Mutating a minibinder against an antitoxin

The target is an antitoxin, possibly a single domain of the full protein. Its binding site combines an exposed β-strand with a neighbouring helical surface of hydrophobic and polar side chains.

Target sequence: MESIMEHIHANLAVSISEFKKSPTALLDKASGEPVALLNHNKPTAYLMPAELYEQIIEALDDKYLLELATIRLKDKEKAIAVN

The starting minibinder has 64 residues: DPELEALGAREIYADPNGRVLIGRLRDPRTGRTYVVIAERDPDSDEPPVAIFREIAAAILEDAQ

A model of the two together, with the target as the first chain:
Amino acid sequence: MESIMEHIHANLAVSISEFKKSPTALLDKASGEPVALLNHNKPTAYLMPAELYEQIIEALDDKYLLELATIRLKDKEKAIAVN
Amino acid sequence: DPELEALGAREIYADPNGRVLIGRLRDPRTGRTYVVIAERDPDSDEPPVAIFREIAAAILEDAQ
């Protein structure tokens, strides 16, 4: 019921259109904070440093820690398809 | 996809119902690794991988 997305609180939010204009500058400005990317004023993605993601996962209950362990095992054996 | 390969893109998690994708990207400009959590928009047929690719393409283009 409760998703990992419900535990992500971004203080910086921009539209995907604005992000695409200068992603590098926005990432530098965010200074390691999570950024919500909006489509029609709705968050459709979150972007954050990998270290922060790991901290968030570690702060969740045992249910999410089990999911993280499963993902890490598959990550060693799997890559995103690049078709 | 050359853009995803250039960013060292890796899948961390994909929801079985195709609603969420969590992926990892490396910014080639700085070498920093980012995680993207992309959700399917309920008002759209666009899958989360398309959102992930859009973000990746923008980062790669700007870094060049």

In the starting model, the binder's third strand pairs with the backbone of target T44, Y46, M48 and A50, while its second helix lies across target I16, F19, K20, P23 and T24. All structures and effects described here come from computational prediction, not measurement. Each variant is built on the current lead, the best design so far, and every mutation is in the binder.

1. The first variant is R10H/E39D. R10, in the first strand, grazes target K78 and I80, while E39, in the third, rests against target M5 and pairs with the T44 backbone. The predicted hold on the target stays about as it was. H10 has no steady contact, and the shorter D39 keeps the backbone bond but loses M5. The binder shifts, giving up packing on target Y53 and gaining contacts elsewhere, which may compensate.

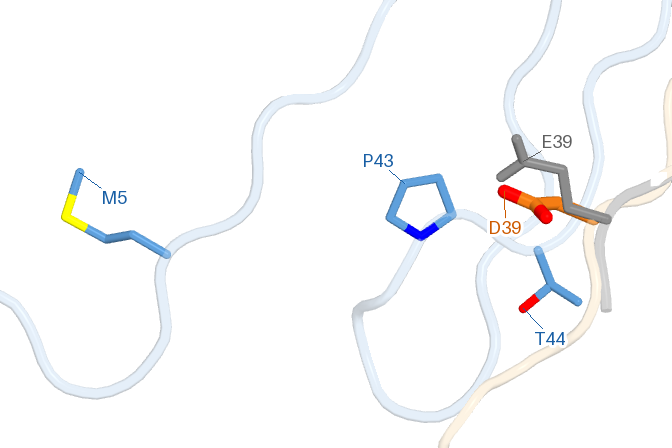
E39D near target M5, P43 and T44, with the old side chain gray, the new one orange and target residues blue. Throughout, dashed lines are the polar contacts of just the one model drawn; some don't hold up in repeat predictions, and the text doesn't count them.

2. D41E lengthens a loop residue that only brushes target N39. Predicted affinity is maintained. E41 hydrogen-bonds to target N39 and packs against T44, but binder D43 loses its salt bridge to target K42, so the changes probably offset each other.

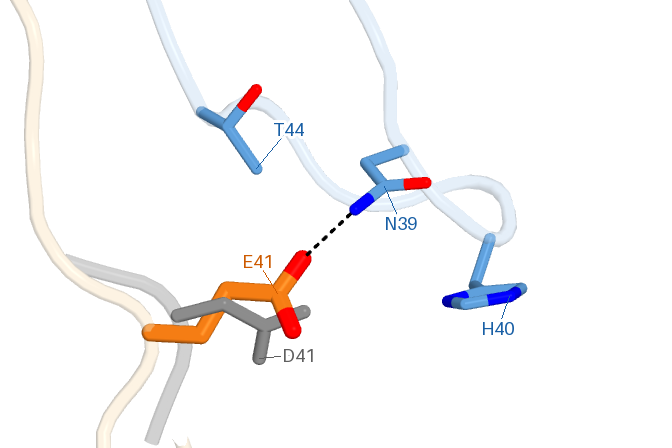
D41E beside target N39, H40 and T44.

3. E54M replaces a second-helix glutamate that lies against target I16 and K20 and forms a salt bridge with the lysine. The mutation is predicted to make the binder far less potent at binding than the current lead. No reliable bound arrangement emerges. Methionine offers length without charge, so the lost salt bridge is a plausible cause.

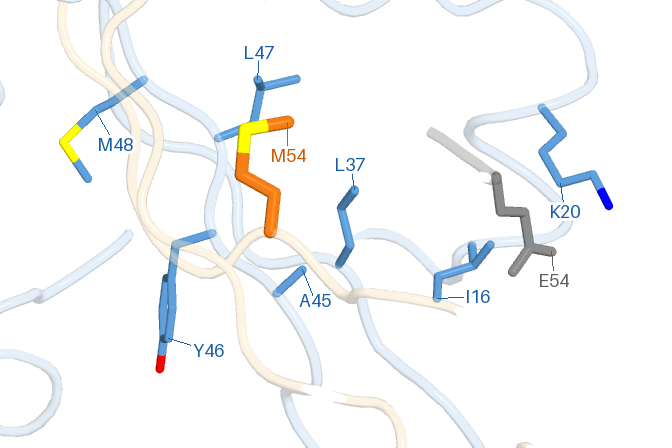
E54M laid onto the earlier pose, with target residues including I16, K20 and L37.

4. E54V puts a short, branched side chain in the same place, next to target I16 and K20. The modelled hold is far looser, and again the binder cannot be placed with confidence. Valine cannot pair with the lysine's charge and is also a poor helix former, either of which could contribute.

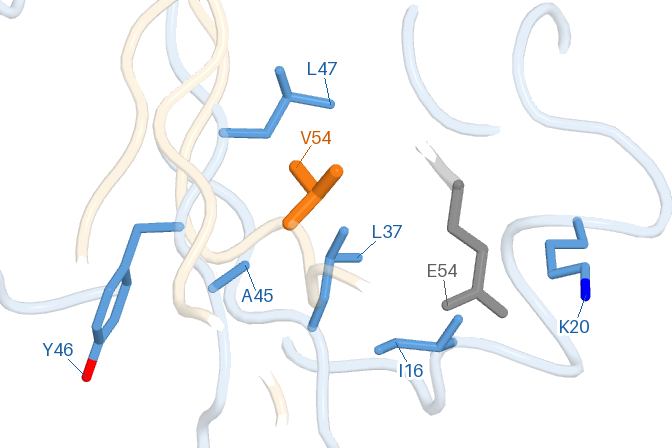
E54V laid onto the earlier pose, with target residues including I16, K20 and L47.

5. V36W/A58F introduces two aromatic residues. V36, in the third strand, lightly touches target Y46 and L47, and A58, in the second helix, sits against target K20. Computed affinity worsens sharply, and the model offers no dependable pose. Crowding is a reasonable inference, although neither mutation can be blamed individually.

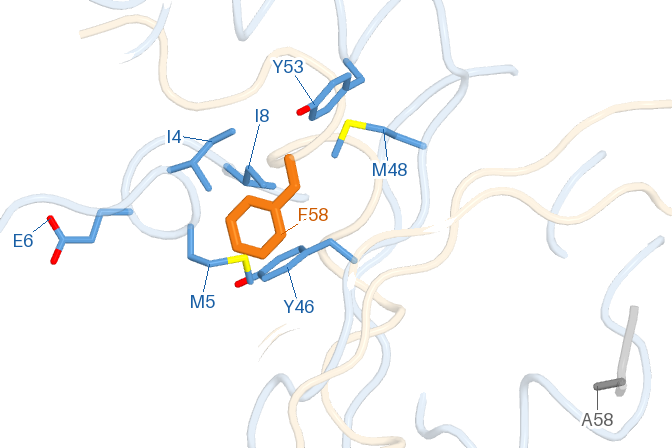
A58F laid onto the earlier pose, with target residues including M5, Y46, M48 and Y53.

6. Y13H alters a first-strand residue in marginal contact with target I71. The variant is expected to bind about as potently as the current lead. H13 makes no lasting contact. Elsewhere, some packing on target M5 and Y53 is lost and some on T24 is gained. The tyrosine appears to contribute little.

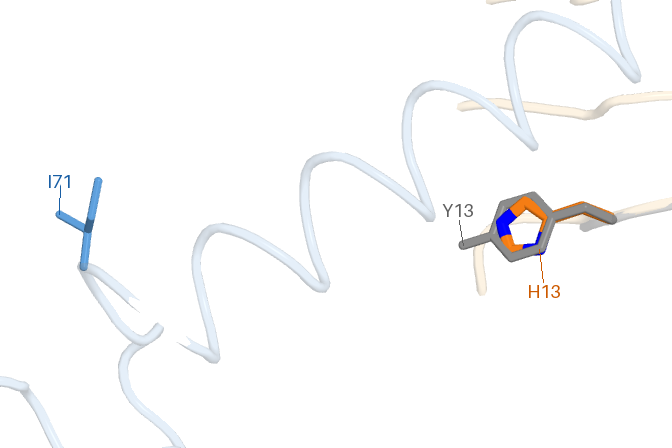
Y13H with target I71.

7. A57I enlarges a second-helix residue that has no steady contact with the target. The predicted hold becomes tighter, and this variant becomes the current lead. I57 has no steady target contact either, and binder E39 loses its packing on target M5, so the contacts do not explain the gain. An effect on the binder's own packing is possible.

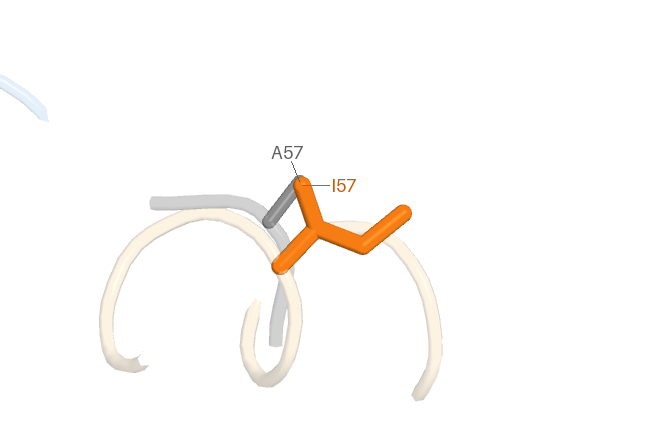
A57I, with no target residue close enough to be drawn.

8. D41Q, made with A57I in place, neutralizes a loop aspartate that now forms a salt bridge with target K42. Modelled affinity is essentially unchanged. Q41 leans on target T44 instead, and binder E39 gains a backbone hydrogen bond to that threonine. Together with D41E, this suggests that position 41 accepts polar residues with or without a negative charge.

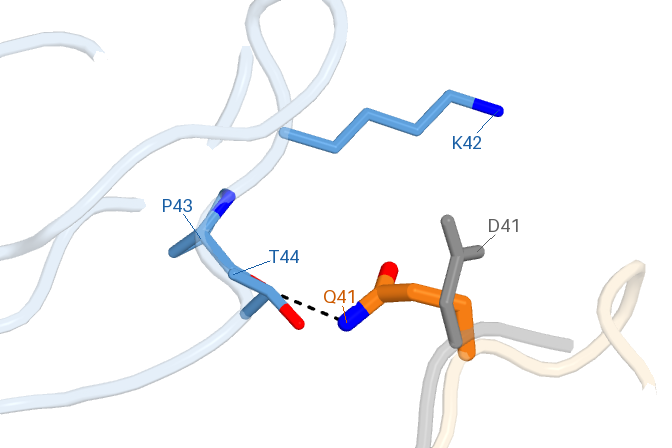
D41Q beside target K42, P43 and T44.

9. V35I/D62S changes both the third strand and the second helix. V35 pairs with the backbone of target M48 and touches A50 and Y53. D62 lies against target P23 and T24, hydrogen-bonding to the threonine's backbone and side chain. The pair is predicted to make binding less potent. I35 keeps the valine's contacts, whereas S62 retains only P23, and other binder residues lose packing on target K20, A50 and Y53. The missing hydrogen bonds are a likely cause, but the two mutations are not tested separately.

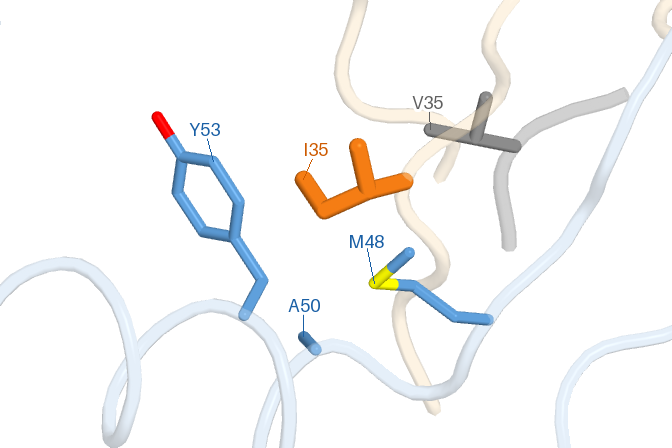
V35I with target M48, A50 and Y53.

10. I22L/E54D makes two conservative substitutions. I22, in the second strand, contacts target Y53, and E54 packs against and pairs with target K20. The computed hold is far looser, with no trustworthy pose. Aspartate keeps the charge but is one methylene shorter, so reach may matter at position 54, although I22L could also be responsible.

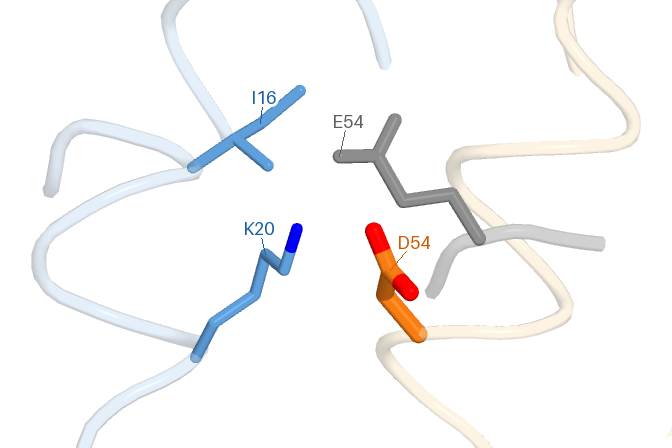
E54D laid onto the earlier pose, with target I16 and K20.

11. R29K replaces a loop arginine that touches target T24 and forms a salt bridge with target D28. Predicted affinity holds steady, and the current lead is retained. K29 still touches T24 but loses the salt bridge. A new hydrogen bond from binder D27 to target T24 may make up the difference.

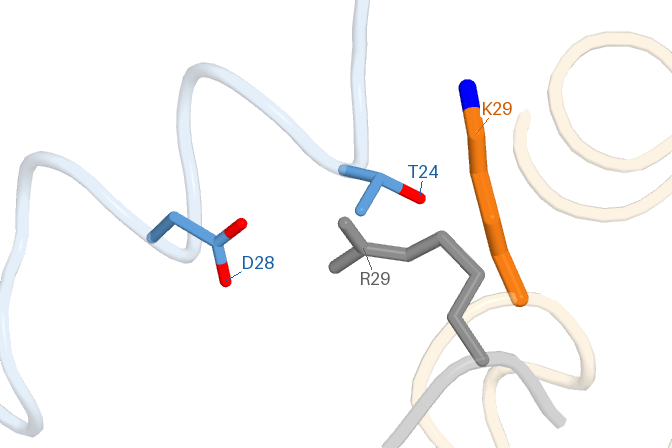
R29K beside target T24 and D28.

12. Y34F/E54A removes a hydroxyl and a carboxylate. Y34, in the third strand, nestles among target L27, L47, M48 and P49, while E54 pairs with target K20. The variant is expected to bind far less potently, and no confident placement is found. The result fits the other replacements of E54, but it cannot reveal the share due to Y34F.

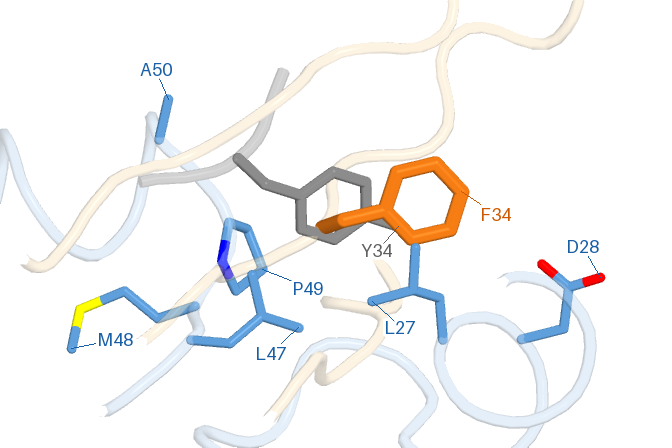
Y34F laid onto the earlier pose, with target residues including L27, L47, M48 and P49.

13. I51T puts a smaller, polar residue where the second helix packs against target T44. The modelled hold loosens. T51 only skims target I16 and A45, while binder D41 gains a hydrogen bond to target N39. The isoleucine's nonpolar packing is probably worth more than that added loop contact.

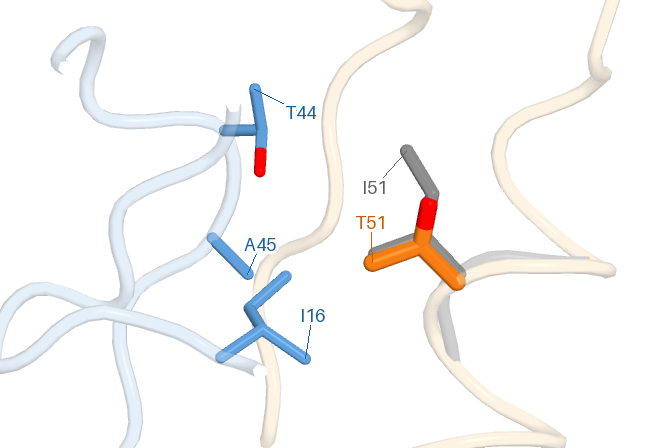
I51T with target I16, T44 and A45.

14. D27E/E39K lengthens one acidic residue and reverses the charge of another. D27, in the second strand, grazes target T24 and L27, and E39 pairs with the backbone of target T44. Computed affinity falls steeply. E27 packs against T24, but K39 loses the backbone bond, the pose shifts, and binder E54 no longer packs against target K20. Disrupted strand pairing may explain the loss, though neither mutation is isolated.

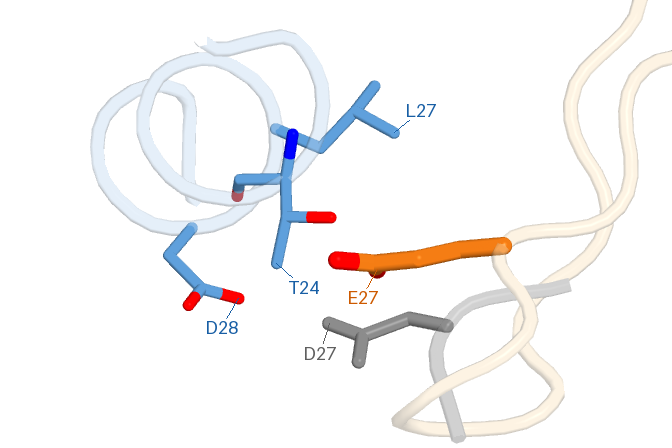
D27E near target T24, L27 and D28.

15. R29K/E39L revisits two positions. R29 contacts target T24 and D28, and E39 holds target T44 through its backbone alone. The pair is predicted to make binding more potent, and the variant becomes the current lead. L39 keeps the backbone bond and adds packing against target T44 and Y46, while K29 behaves as before. Binder E54 gains contact with target I16, and binder I55 takes over from Y34 in touching target L47. Because R29K alone was neutral on the same lead, the gain probably comes from leucine covering the nonpolar surface beside the paired strands.

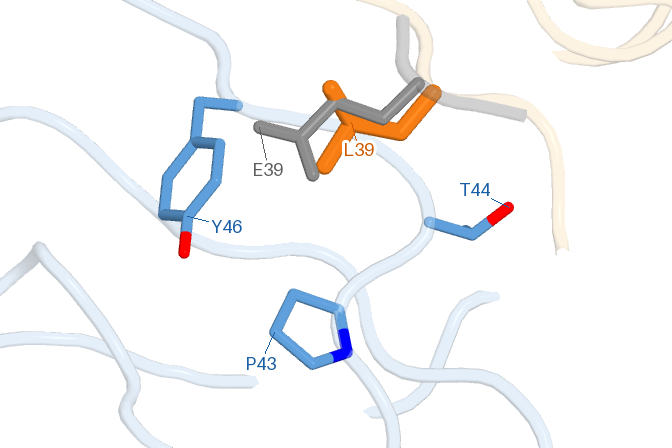
E39L with target P43, T44 and Y46.

16. Y34F, now on its own, removes the hydroxyl from a ring that rests on target L27, M48 and P49. The predicted hold is looser than that of the current lead. F34 keeps L27 and P49 but loses M48. The hydroxyl may help seat the ring, although no hydrogen bond from it to the target is seen.

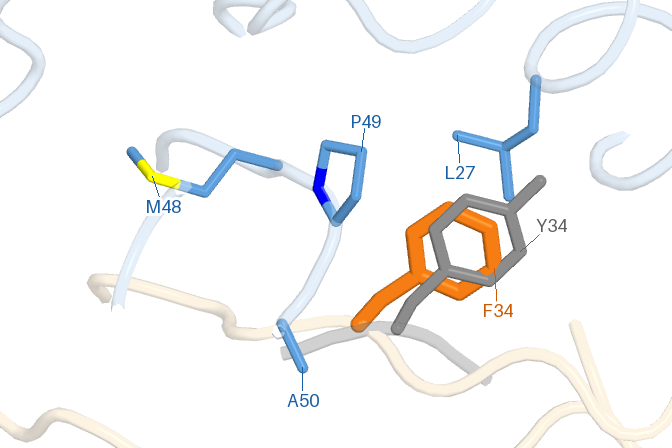
Y34F beside target L27, M48, P49 and A50.

The best design overall is variant 15, which carries R29K/E39L/A57I. Its interface is modelled with confidence, and it is predicted to bind far better than the starting design.

Final sequence: DPELEALGAREIYADPNGRVLIGRLRDPKTGRTYVVIALRDPDSDEPPVAIFREIAIAILEDAQ

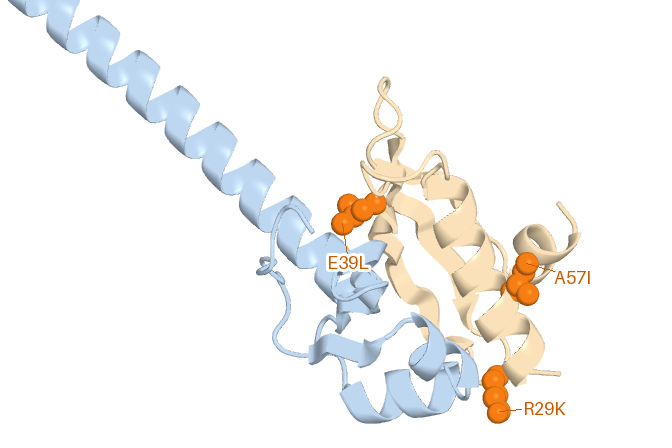
The final complex, with the target pale blue, the binder pale orange and the side chains that differ from the start as orange spheres.

The predictions favor a binder that pairs with the target's strand through the backbones of binder positions 33, 35, 37 and 39. Along that strand, they prefer tyrosine to phenylalanine at 34, and they favor leucine at 39, where it packs against target T44 and Y46. On the binder's second helix, the clearest preference is for glutamate at 54, opposite target K20, since every variant that replaces it is predicted to bind far more weakly. The best model also has isoleucines at 51, 55 and 59 for nonpolar packing, and aspartate at 62 to hydrogen-bond with target T24. Isoleucine at 57 is favored for reasons the contacts do not reveal.

Binder positions 10, 13, 29 and 41 appear tolerant of the substitutions tried. The predictions argue against replacing E54 or putting a small polar residue at 51. On the less direct evidence of paired mutations, they also discourage bulky aromatics at 36 and 58, serine at 62 and lysine at 39.